User: The target is the PTS EIIA type-2 domain-containing protein from Exiguobacterium.

Target sequence: MYRFITEWMDTNLMWVTEQPTFDLAVQAIGLELEGRGIVNDTFTRVVTEQERTIPSGVTDVAVPVAVVDVPIHVSKQDGITLLHLNQPFVMQTIAGESIRAEAIFFITATTEAKQSALHKLMDDLLMDDETLQALVHVQSRTGLYHLQTMDLKAFSY

Starting minibinder: MDDETYKNYLYYRKLYEYYKRKLKRAIEAGGSEKKIKYYKSRAARYKAKADFYKKKFKEEKKKRQ

Modelled complex:
């Protein structure tokens, strides 16, 4: 599990936000993702509008999180960006349940095949209680590096 | 614009179909309650996204006519 996650989660793509709301956090991370060529200049608008209509909160997992799908036409590179929240955000699930999200994952994919592959990895993460807790609660780049270098368990897919 | 909206519709429709298949397989295999609830929630999410972009595409098509 850790090996596949670390392949998509470069230490330069792991972020902590001081922003108090989802919209402000998306605006801030959007500048970084755009500047790195990961997304195009419509990212902030599209993701903000998407959240208002189709909320990204996930329940029935070890740690409440949000998983934001970045549309293919917005994505310029494939990957998963983990945004650590300095304080939990009140967010919604598609069913209208409120959660206190502790982190936000952004999935970028440039093709349907890459999107499918990244969703499979994300599904495995969300159902792996220990790994999800470790990733969401890592507090430093040193801690993330430690997770990336931990002994590589054989992972079933 | 219409092309972009239609691409989003196709994109989320395929994700809906993917998670619907995962849900069906999990039920048939006697999968855990956790796995079944998870795939059900994901299927619902992508159905809602696909329906949103389908409606948006139809509205944009009417404006062009």
């Amino acid at each position: 599990m850790y090996r596949f996650i670390t392949e998509w989660m470069d230490t330069n793509l792991m972020w902590v936000t001081e922003q108090p709301t989802f919209d402000l956090a998306v605006q801030a991370i959007g500048l970084e993702l755009e500047g790195r060529g990961i997304v195009n200049d419509t990212f902030t608008r599209v993701v903000t509008e998407q959240e208002r209509t189709i909320p990204s909160g996930v329940t029935d997992v070890a740690v409440p999180v949000a998983v934001v799908d970045v549309p293919i036409h917005v994505s310029k590179q494939d990957g998963i960006t983990l945004l650590h929240l300095n304080q939990p955000f009140v967010m919604q699930t598609i069913a209208g349940e409120s959660i206190r999200a502790e982190a936000i994952f952004f999935i970028t994919a440039t093709t349907e095949a890459k999107q499918s592959a990244l969703h499979k990895l994300m599904d495995d993460l969300l159902m792996d209680d220990e790994t999800l807790q470790a990733l969401v609660h890592v507090q430093s780049r040193t801690g993330l590096y430690h997770l990336q270098t931990m002994d590589l368990k054989a992972f079933s897919y | 614009m219409d092309d972009e909206t239609y691409k989003n519709y196709l994109y989320y429709r395929k994700l809906y179909e993917y998670y619907k298949r995962k849900l069906k397989r999990a039920i048939e295999a006697g999968g855990s309650e956790k796995k079944i609830k998870y795939y059900k929630s994901r299927a619902a999410r992508y159905k809602a996204k696909a329906d949103f972009y389908k409606k948006k595409f139809k509205e944009e098509k009417k404006k062009r006519q």

Advisor: All structures and outcomes here are a structural model's predictions, plausible but untested by experiment.

User: The first step is N8F+K37F+A44L. On the target, Asn8 hydrogen-bonds to His73, Lys37 forms a salt bridge with Asp60, and Ala44 grazes Ile94. What happens?

Advisor: The design ranks lower, and the model cannot place it reliably. Phenylalanine can replace neither polar interaction, which may be why, but the three mutations cannot be judged separately.

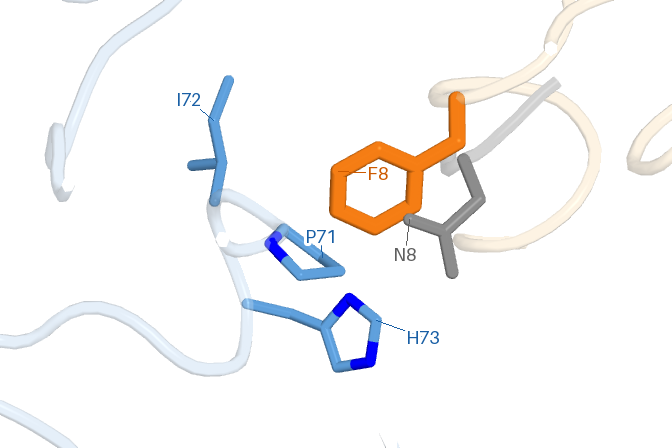
N8F beside the target's Pro71, Ile72 and His73, with the old side chain gray, the new one orange and target residues blue. Each close-up shows one of several predicted models, with close polar atoms joined by dashes; some don't hold up in repeat predictions, and the text doesn't count them.

User: What about K37Y alone, replacing the lysine paired with the target's Asp60?

Advisor: It also ranks lower, with no dependable binding pose. Tyrosine can hydrogen-bond but has no positive charge, which this acidic loop residue probably favors.

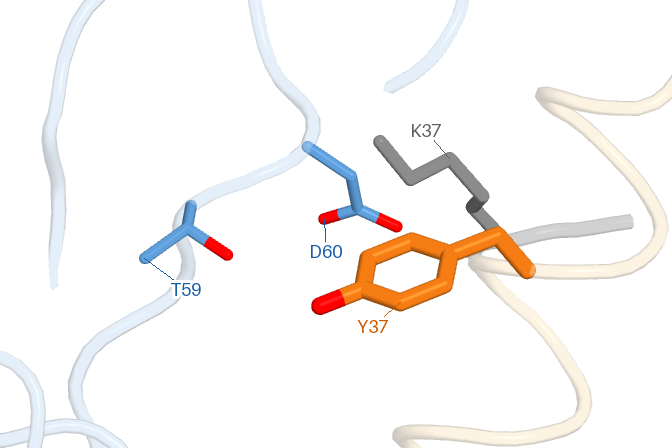
K37Y near the target's Thr59 and Asp60.

User: Lys34, on the binder's second helix, forms a salt bridge with the target's Asp129. How does K34M fare?

Advisor: Lower than the starting design, and its placement is uncertain. Methionine is similarly long but neutral, so the missing charge is the likely cause.

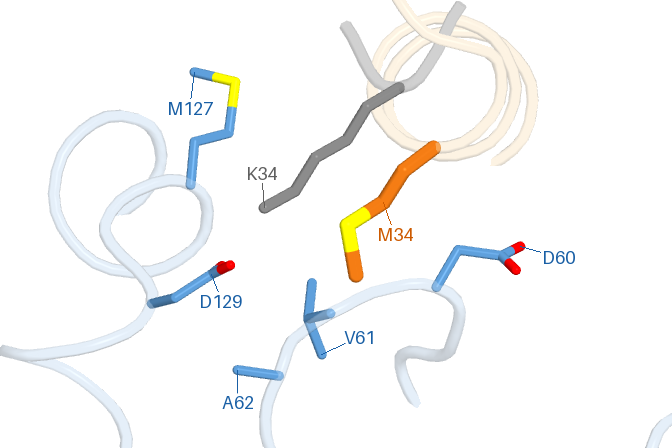
K34M with the target's Asp60, Met127 and Asp129.

User: And Y53V, where the tyrosine just brushes the target's Gln50?

Advisor: The ranking hardly moves. Valine makes no lasting contact, suggesting the ring contributes little at this stage. The starting design remains the reference.

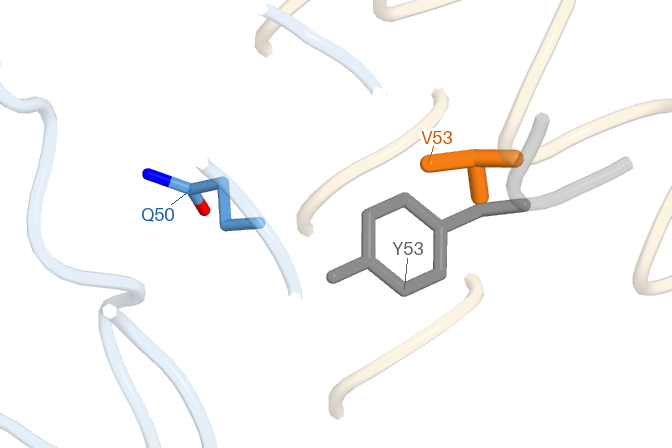
Y53V beside the target's Gln50.

User: Back at the lysine paired with the target's Asp129, what does K34R do?

Advisor: It ranks higher and becomes the reference. Arg34 keeps the salt bridge and adds a hydrogen bond to the backbone of the target's Asp60. Its broad guanidinium group probably lets it serve both partners.

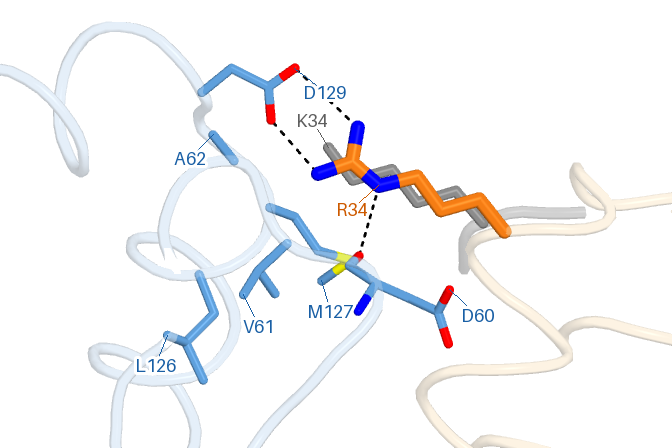
K34R with the target's Asp60, Val61 and Asp129.

User: Next is K49L. Lys49 hydrogen-bonds to the target's Gln50, lies against Ile54 and Asp69, and forms a salt bridge with that aspartate.

Advisor: This ranks far higher, so Leu49 is carried forward. The polar bonds disappear, but leucine nestles against the same residues. Elsewhere, the binder's Tyr18, Ala48 and Tyr53 gain contact with the target's Lys120, Ile54 and Pro71, respectively. A hydrophobic side chain probably suits the surface around Ile54 and avoids the cost of partly burying a charge.

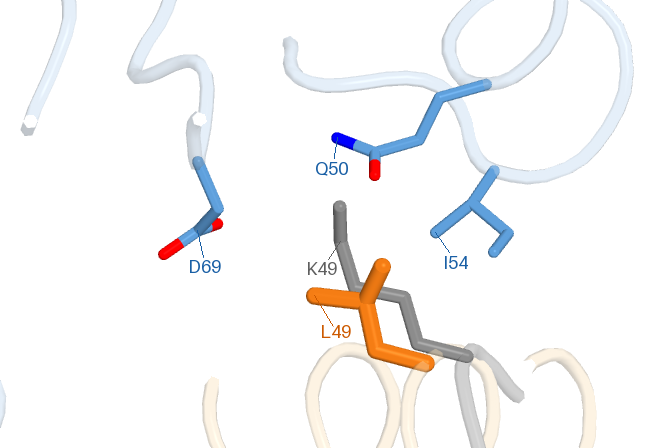
K49L among the target's Gln50, Ile54 and Asp69.

User: Ser41 makes only glancing contact with the target's Ile94. Does S41A matter?

Advisor: It ranks about level and is not kept. Alanine skims Ile94 just as lightly, so the hydroxyl seems dispensable.

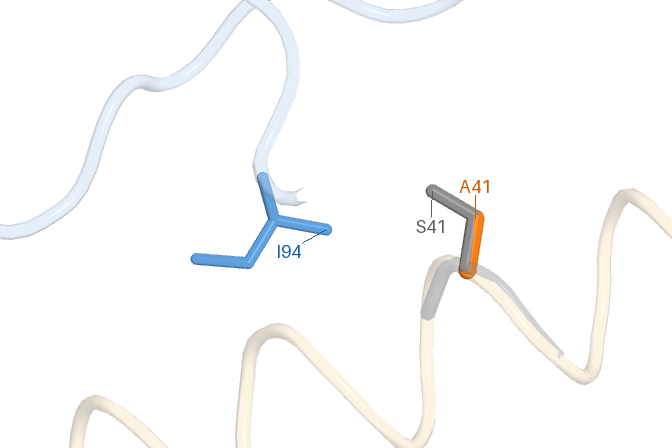
S41A near the target's Ile94.

User: Now L15K+R34M+K56E. On the target, Leu15 rests against Gln115 and His119, Arg34 links Asp60 and Asp129, and Lys56 pairs with Glu49.

Advisor: The design falls far below the reference, and no convincing complex emerges. Methionine at 34 has already fared poorly alone. Putting a charge in leucine's place and an acid opposite Glu49 could add to the damage, though neither is tested separately.

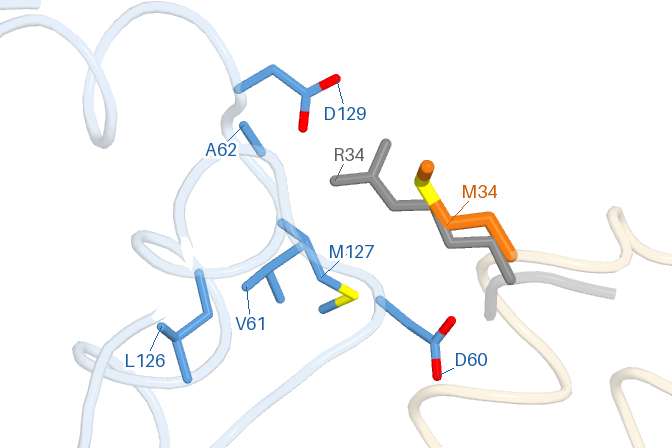
R34M with the target's Asp60, Met127 and Asp129.

User: On the binder's first helix, Tyr11 lies against the target's Ile72, Glu112 and Gln115. What about Y11F?

Advisor: The ranking is essentially unchanged, and the reference stands. Phenylalanine keeps those contacts and also meets Thr111, so this hydroxyl appears unnecessary too.

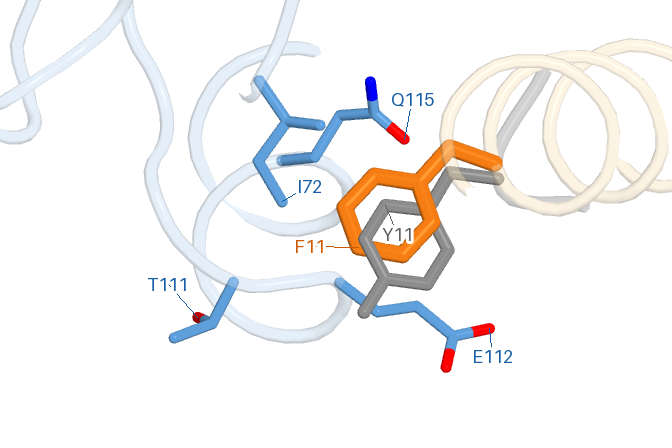
Y11F among the target's Ile72, Thr111, Glu112 and Gln115.

User: Then T5F+Y11N+K37R? Thr5 has no regular partner, Tyr11 sits as before, and Lys37 forms salt bridges with the target's Asp60 and Glu97.

Advisor: Together they rank higher, and all three enter the reference. Phe5 has no steady target contact, Asn11 touches only Glu112, and Arg37 keeps Asp60 but not Glu97. The binder's Ala44 and Tyr53 settle against the target's Ile94 and Gln50, while its Asn8 and Arg45 give up some contacts. These shifts do not clearly explain the gain, and no single mutation can be credited.

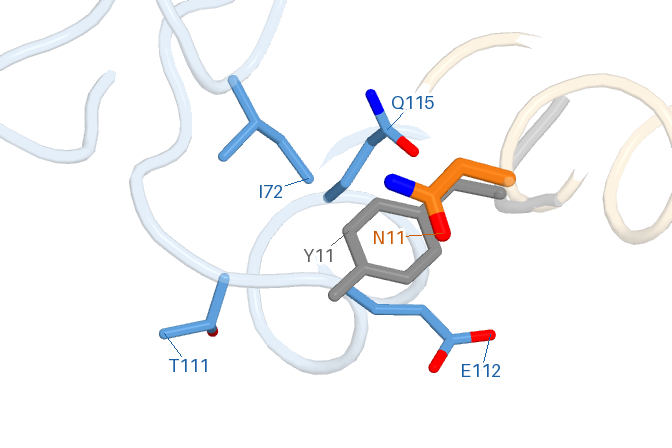
Y11N with the target's Ile72, Glu112 and Gln115.

User: How about E4N+R37K+Y46W? Glu4 leans on the target's His73, Arg37 pairs with Asp60, and Tyr46 contacts and hydrogen-bonds to Asp69 and His119.

Advisor: It ranks much the same, so none is adopted. Asn4 still touches His73, and Lys37 pairs with Asp60 and Glu97. Trp46 keeps tyrosine's neighbors without its hydrogen bonds, while the binder's Tyr12 and Arg42 now bond to the target's Asp69 and His119, perhaps compensating.

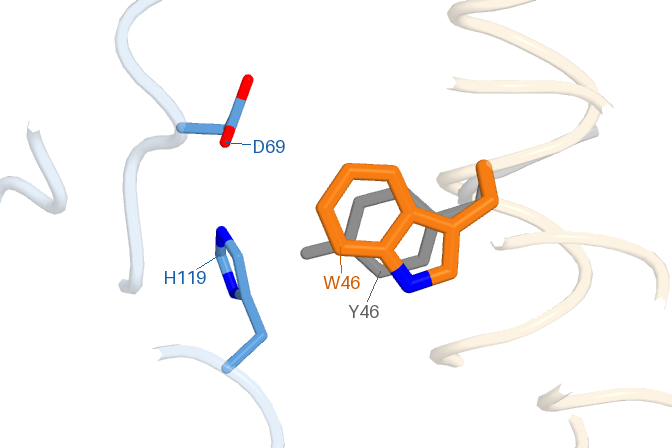
Y46W beside the target's Asp69 and His119.

User: Next comes E4A+K14Q+R34H. On the target, Glu4 contacts His73, Lys14 contacts Glu112, and Arg34 spans Asp60 and Asp129.

Advisor: This one ranks lower. Ala4 stays against His73, but Gln14 scarcely reaches Glu112. His34 keeps the backbone bond to Asp60 and loses the Asp129 salt bridge. That fits a need for positive charge at 34, since histidine is mostly neutral, although the other mutations may contribute.

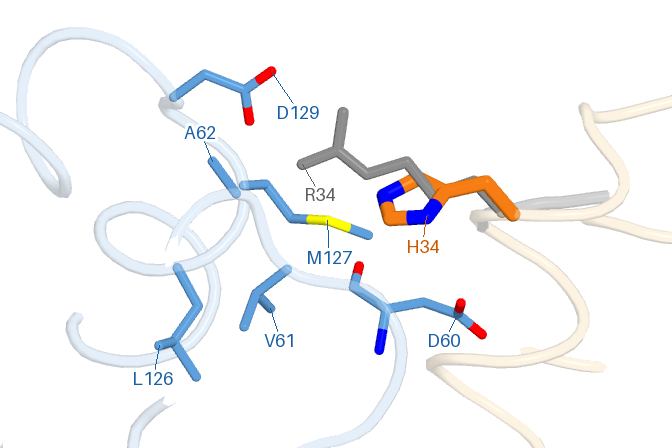
R34H with the target's Asp60, Val61 and Asp129.

User: Tyr12 sits against the target's Asp69. What does Y12R bring?

Advisor: A lower ranking. Arginine forms no salt bridge with Asp69 and only brushes it and its surroundings. The binder's Tyr18 and Ala44 also lose their contacts, despite new hydrogen bonds elsewhere. The ring probably gives firmer support than a flexible charged chain.

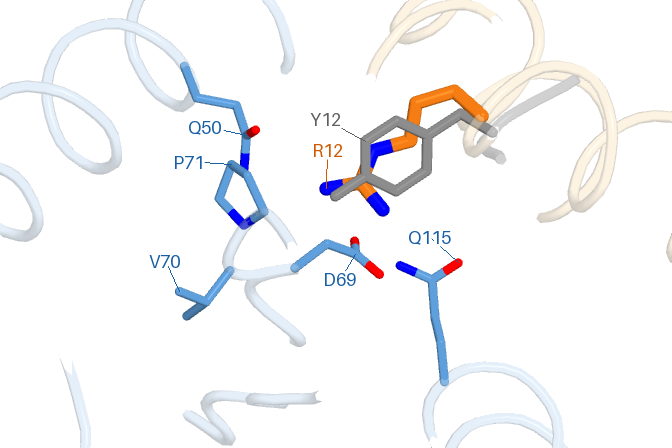
Y12R near the target's Gln50, Asp69, Pro71 and Gln115.

User: And F52Y? Phe52 covers the target's Glu49, Thr53 and Ile54.

Advisor: There is little to choose between them, so phenylalanine stays. Tyrosine retains Thr53 and Ile54 and trades Glu49 for Gln50, suggesting either ring can do the job.

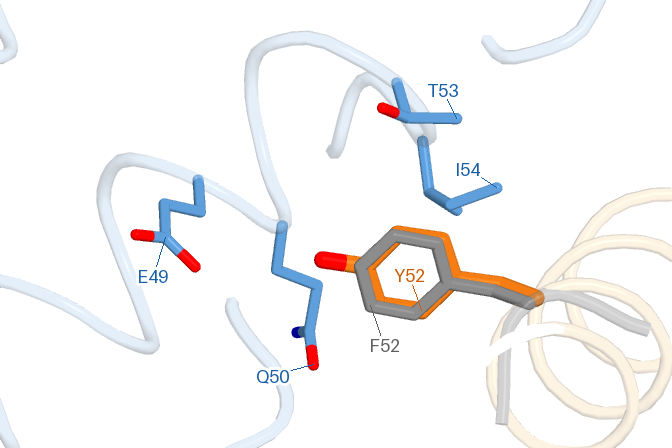
F52Y with the target's Glu49, Gln50, Thr53 and Ile54.

User: Arg45 hydrogen-bonds to the backbone of the target's Ile54 and Pro55, touches Ser56 and pairs with Asp69. How does R45K compare?

Advisor: About equally, and the reference holds. Lysine keeps the Asp69 salt bridge, bonds to the Val67 backbone instead and contacts Ile94. The charge may matter more than the particular backbone partner.

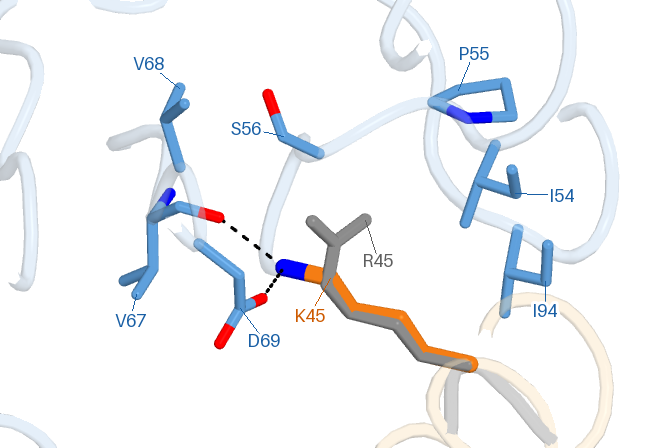
R45K among the target's Ile54, Pro55, Val67, Asp69 and Ile94.

User: What about Y38E+Y46N+L49W? Tyr38 lies against the target's Val58, Leu126 and Met127 and hydrogen-bonds to Asp123. Tyr46 bonds to Asp69 and His119, and Leu49 meets Gln50, Ile54 and Asp69.

Advisor: It ranks far lower, and the model finds no trustworthy fit. Glutamate could be repelled by Asp123 and suit the hydrophobic patch poorly, asparagine may be too short, and tryptophan too bulky. Their individual shares are unknown.

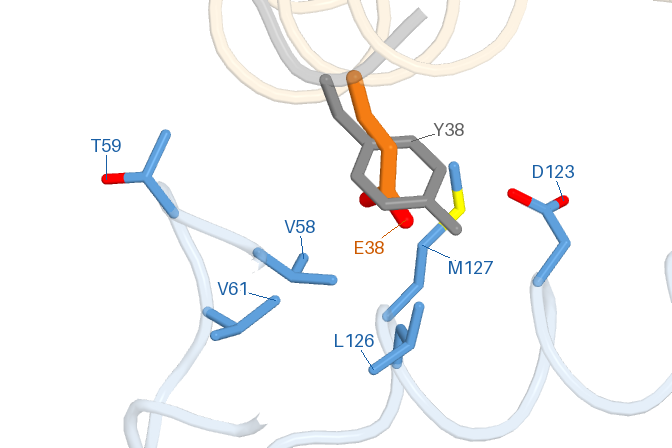
Y38E with the target's Val58, Asp123, Leu126 and Met127.

User: Ala48 touches the target's Ile54. What happens with A48V?

Advisor: The ranking stays about where it is, and valine is not kept. It contacts Ile94 instead, while the binder's Ala44 loses that partner, so the extra bulk seems merely to redistribute contacts.

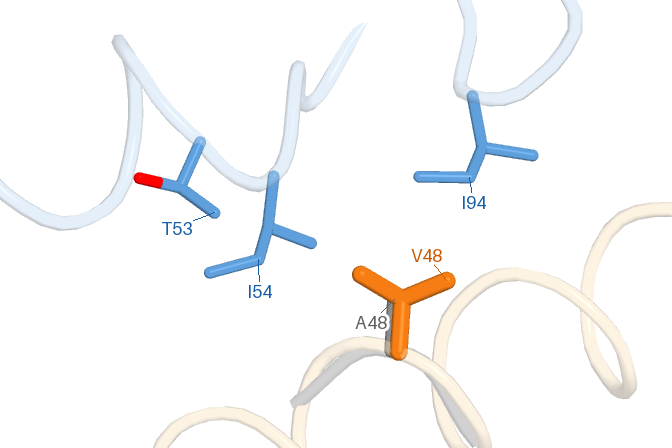
A48V near the target's Thr53, Ile54 and Ile94.

User: Which design is best overall?

Advisor: The one carrying T5F+Y11N+K34R+K37R+K49L. It ranks far higher than the start, with a confidently predicted interface.

Final sequence: MDDEFYKNYLNYRKLYEYYKRKLKRAIEAGGSERKIRYYKSRAARYKALADFYKKKFKEEKKKRQ

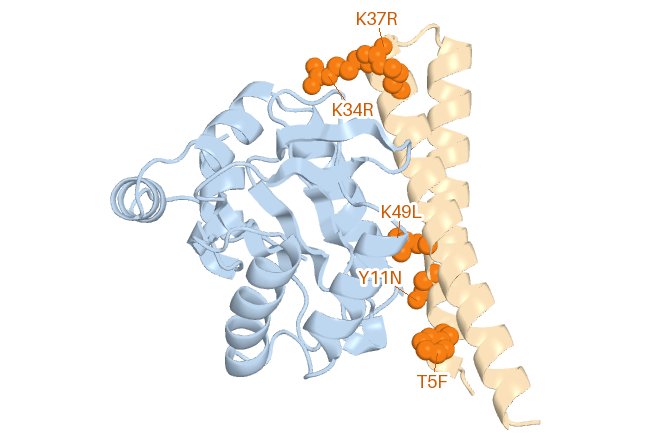
The final complex, with the target pale blue, the binder pale orange and side chains that differ from the start as orange spheres.

User: So what does this target want from a binder?

Advisor: The predictions favor positive charge facing its aspartates: arginine at binder position 34 for Asp129 and the Asp60 backbone, and arginine or lysine at 37 for Asp60 and at 45 for Asp69. Around the target's Ile54 they favor hydrophobic packing, above all leucine at 49, with an aromatic ring at 52.

The modelled interface also rests on the binder's Tyr38 against the target's Asp123, Leu126 and Met127, its Tyr46 between Asp69 and His119, and its Leu15 against Gln115 and His119, though these are only changed in combinations. Binder positions 11, 41 and 48 tolerate the conservative swaps tried.

The predictions argue against neutral residues at 34 or 37, lysine at 49 and arginine in place of Tyr12. More tentatively, they discourage an acid at 38 or 56, a charge at 15 and a much bulkier residue at 49.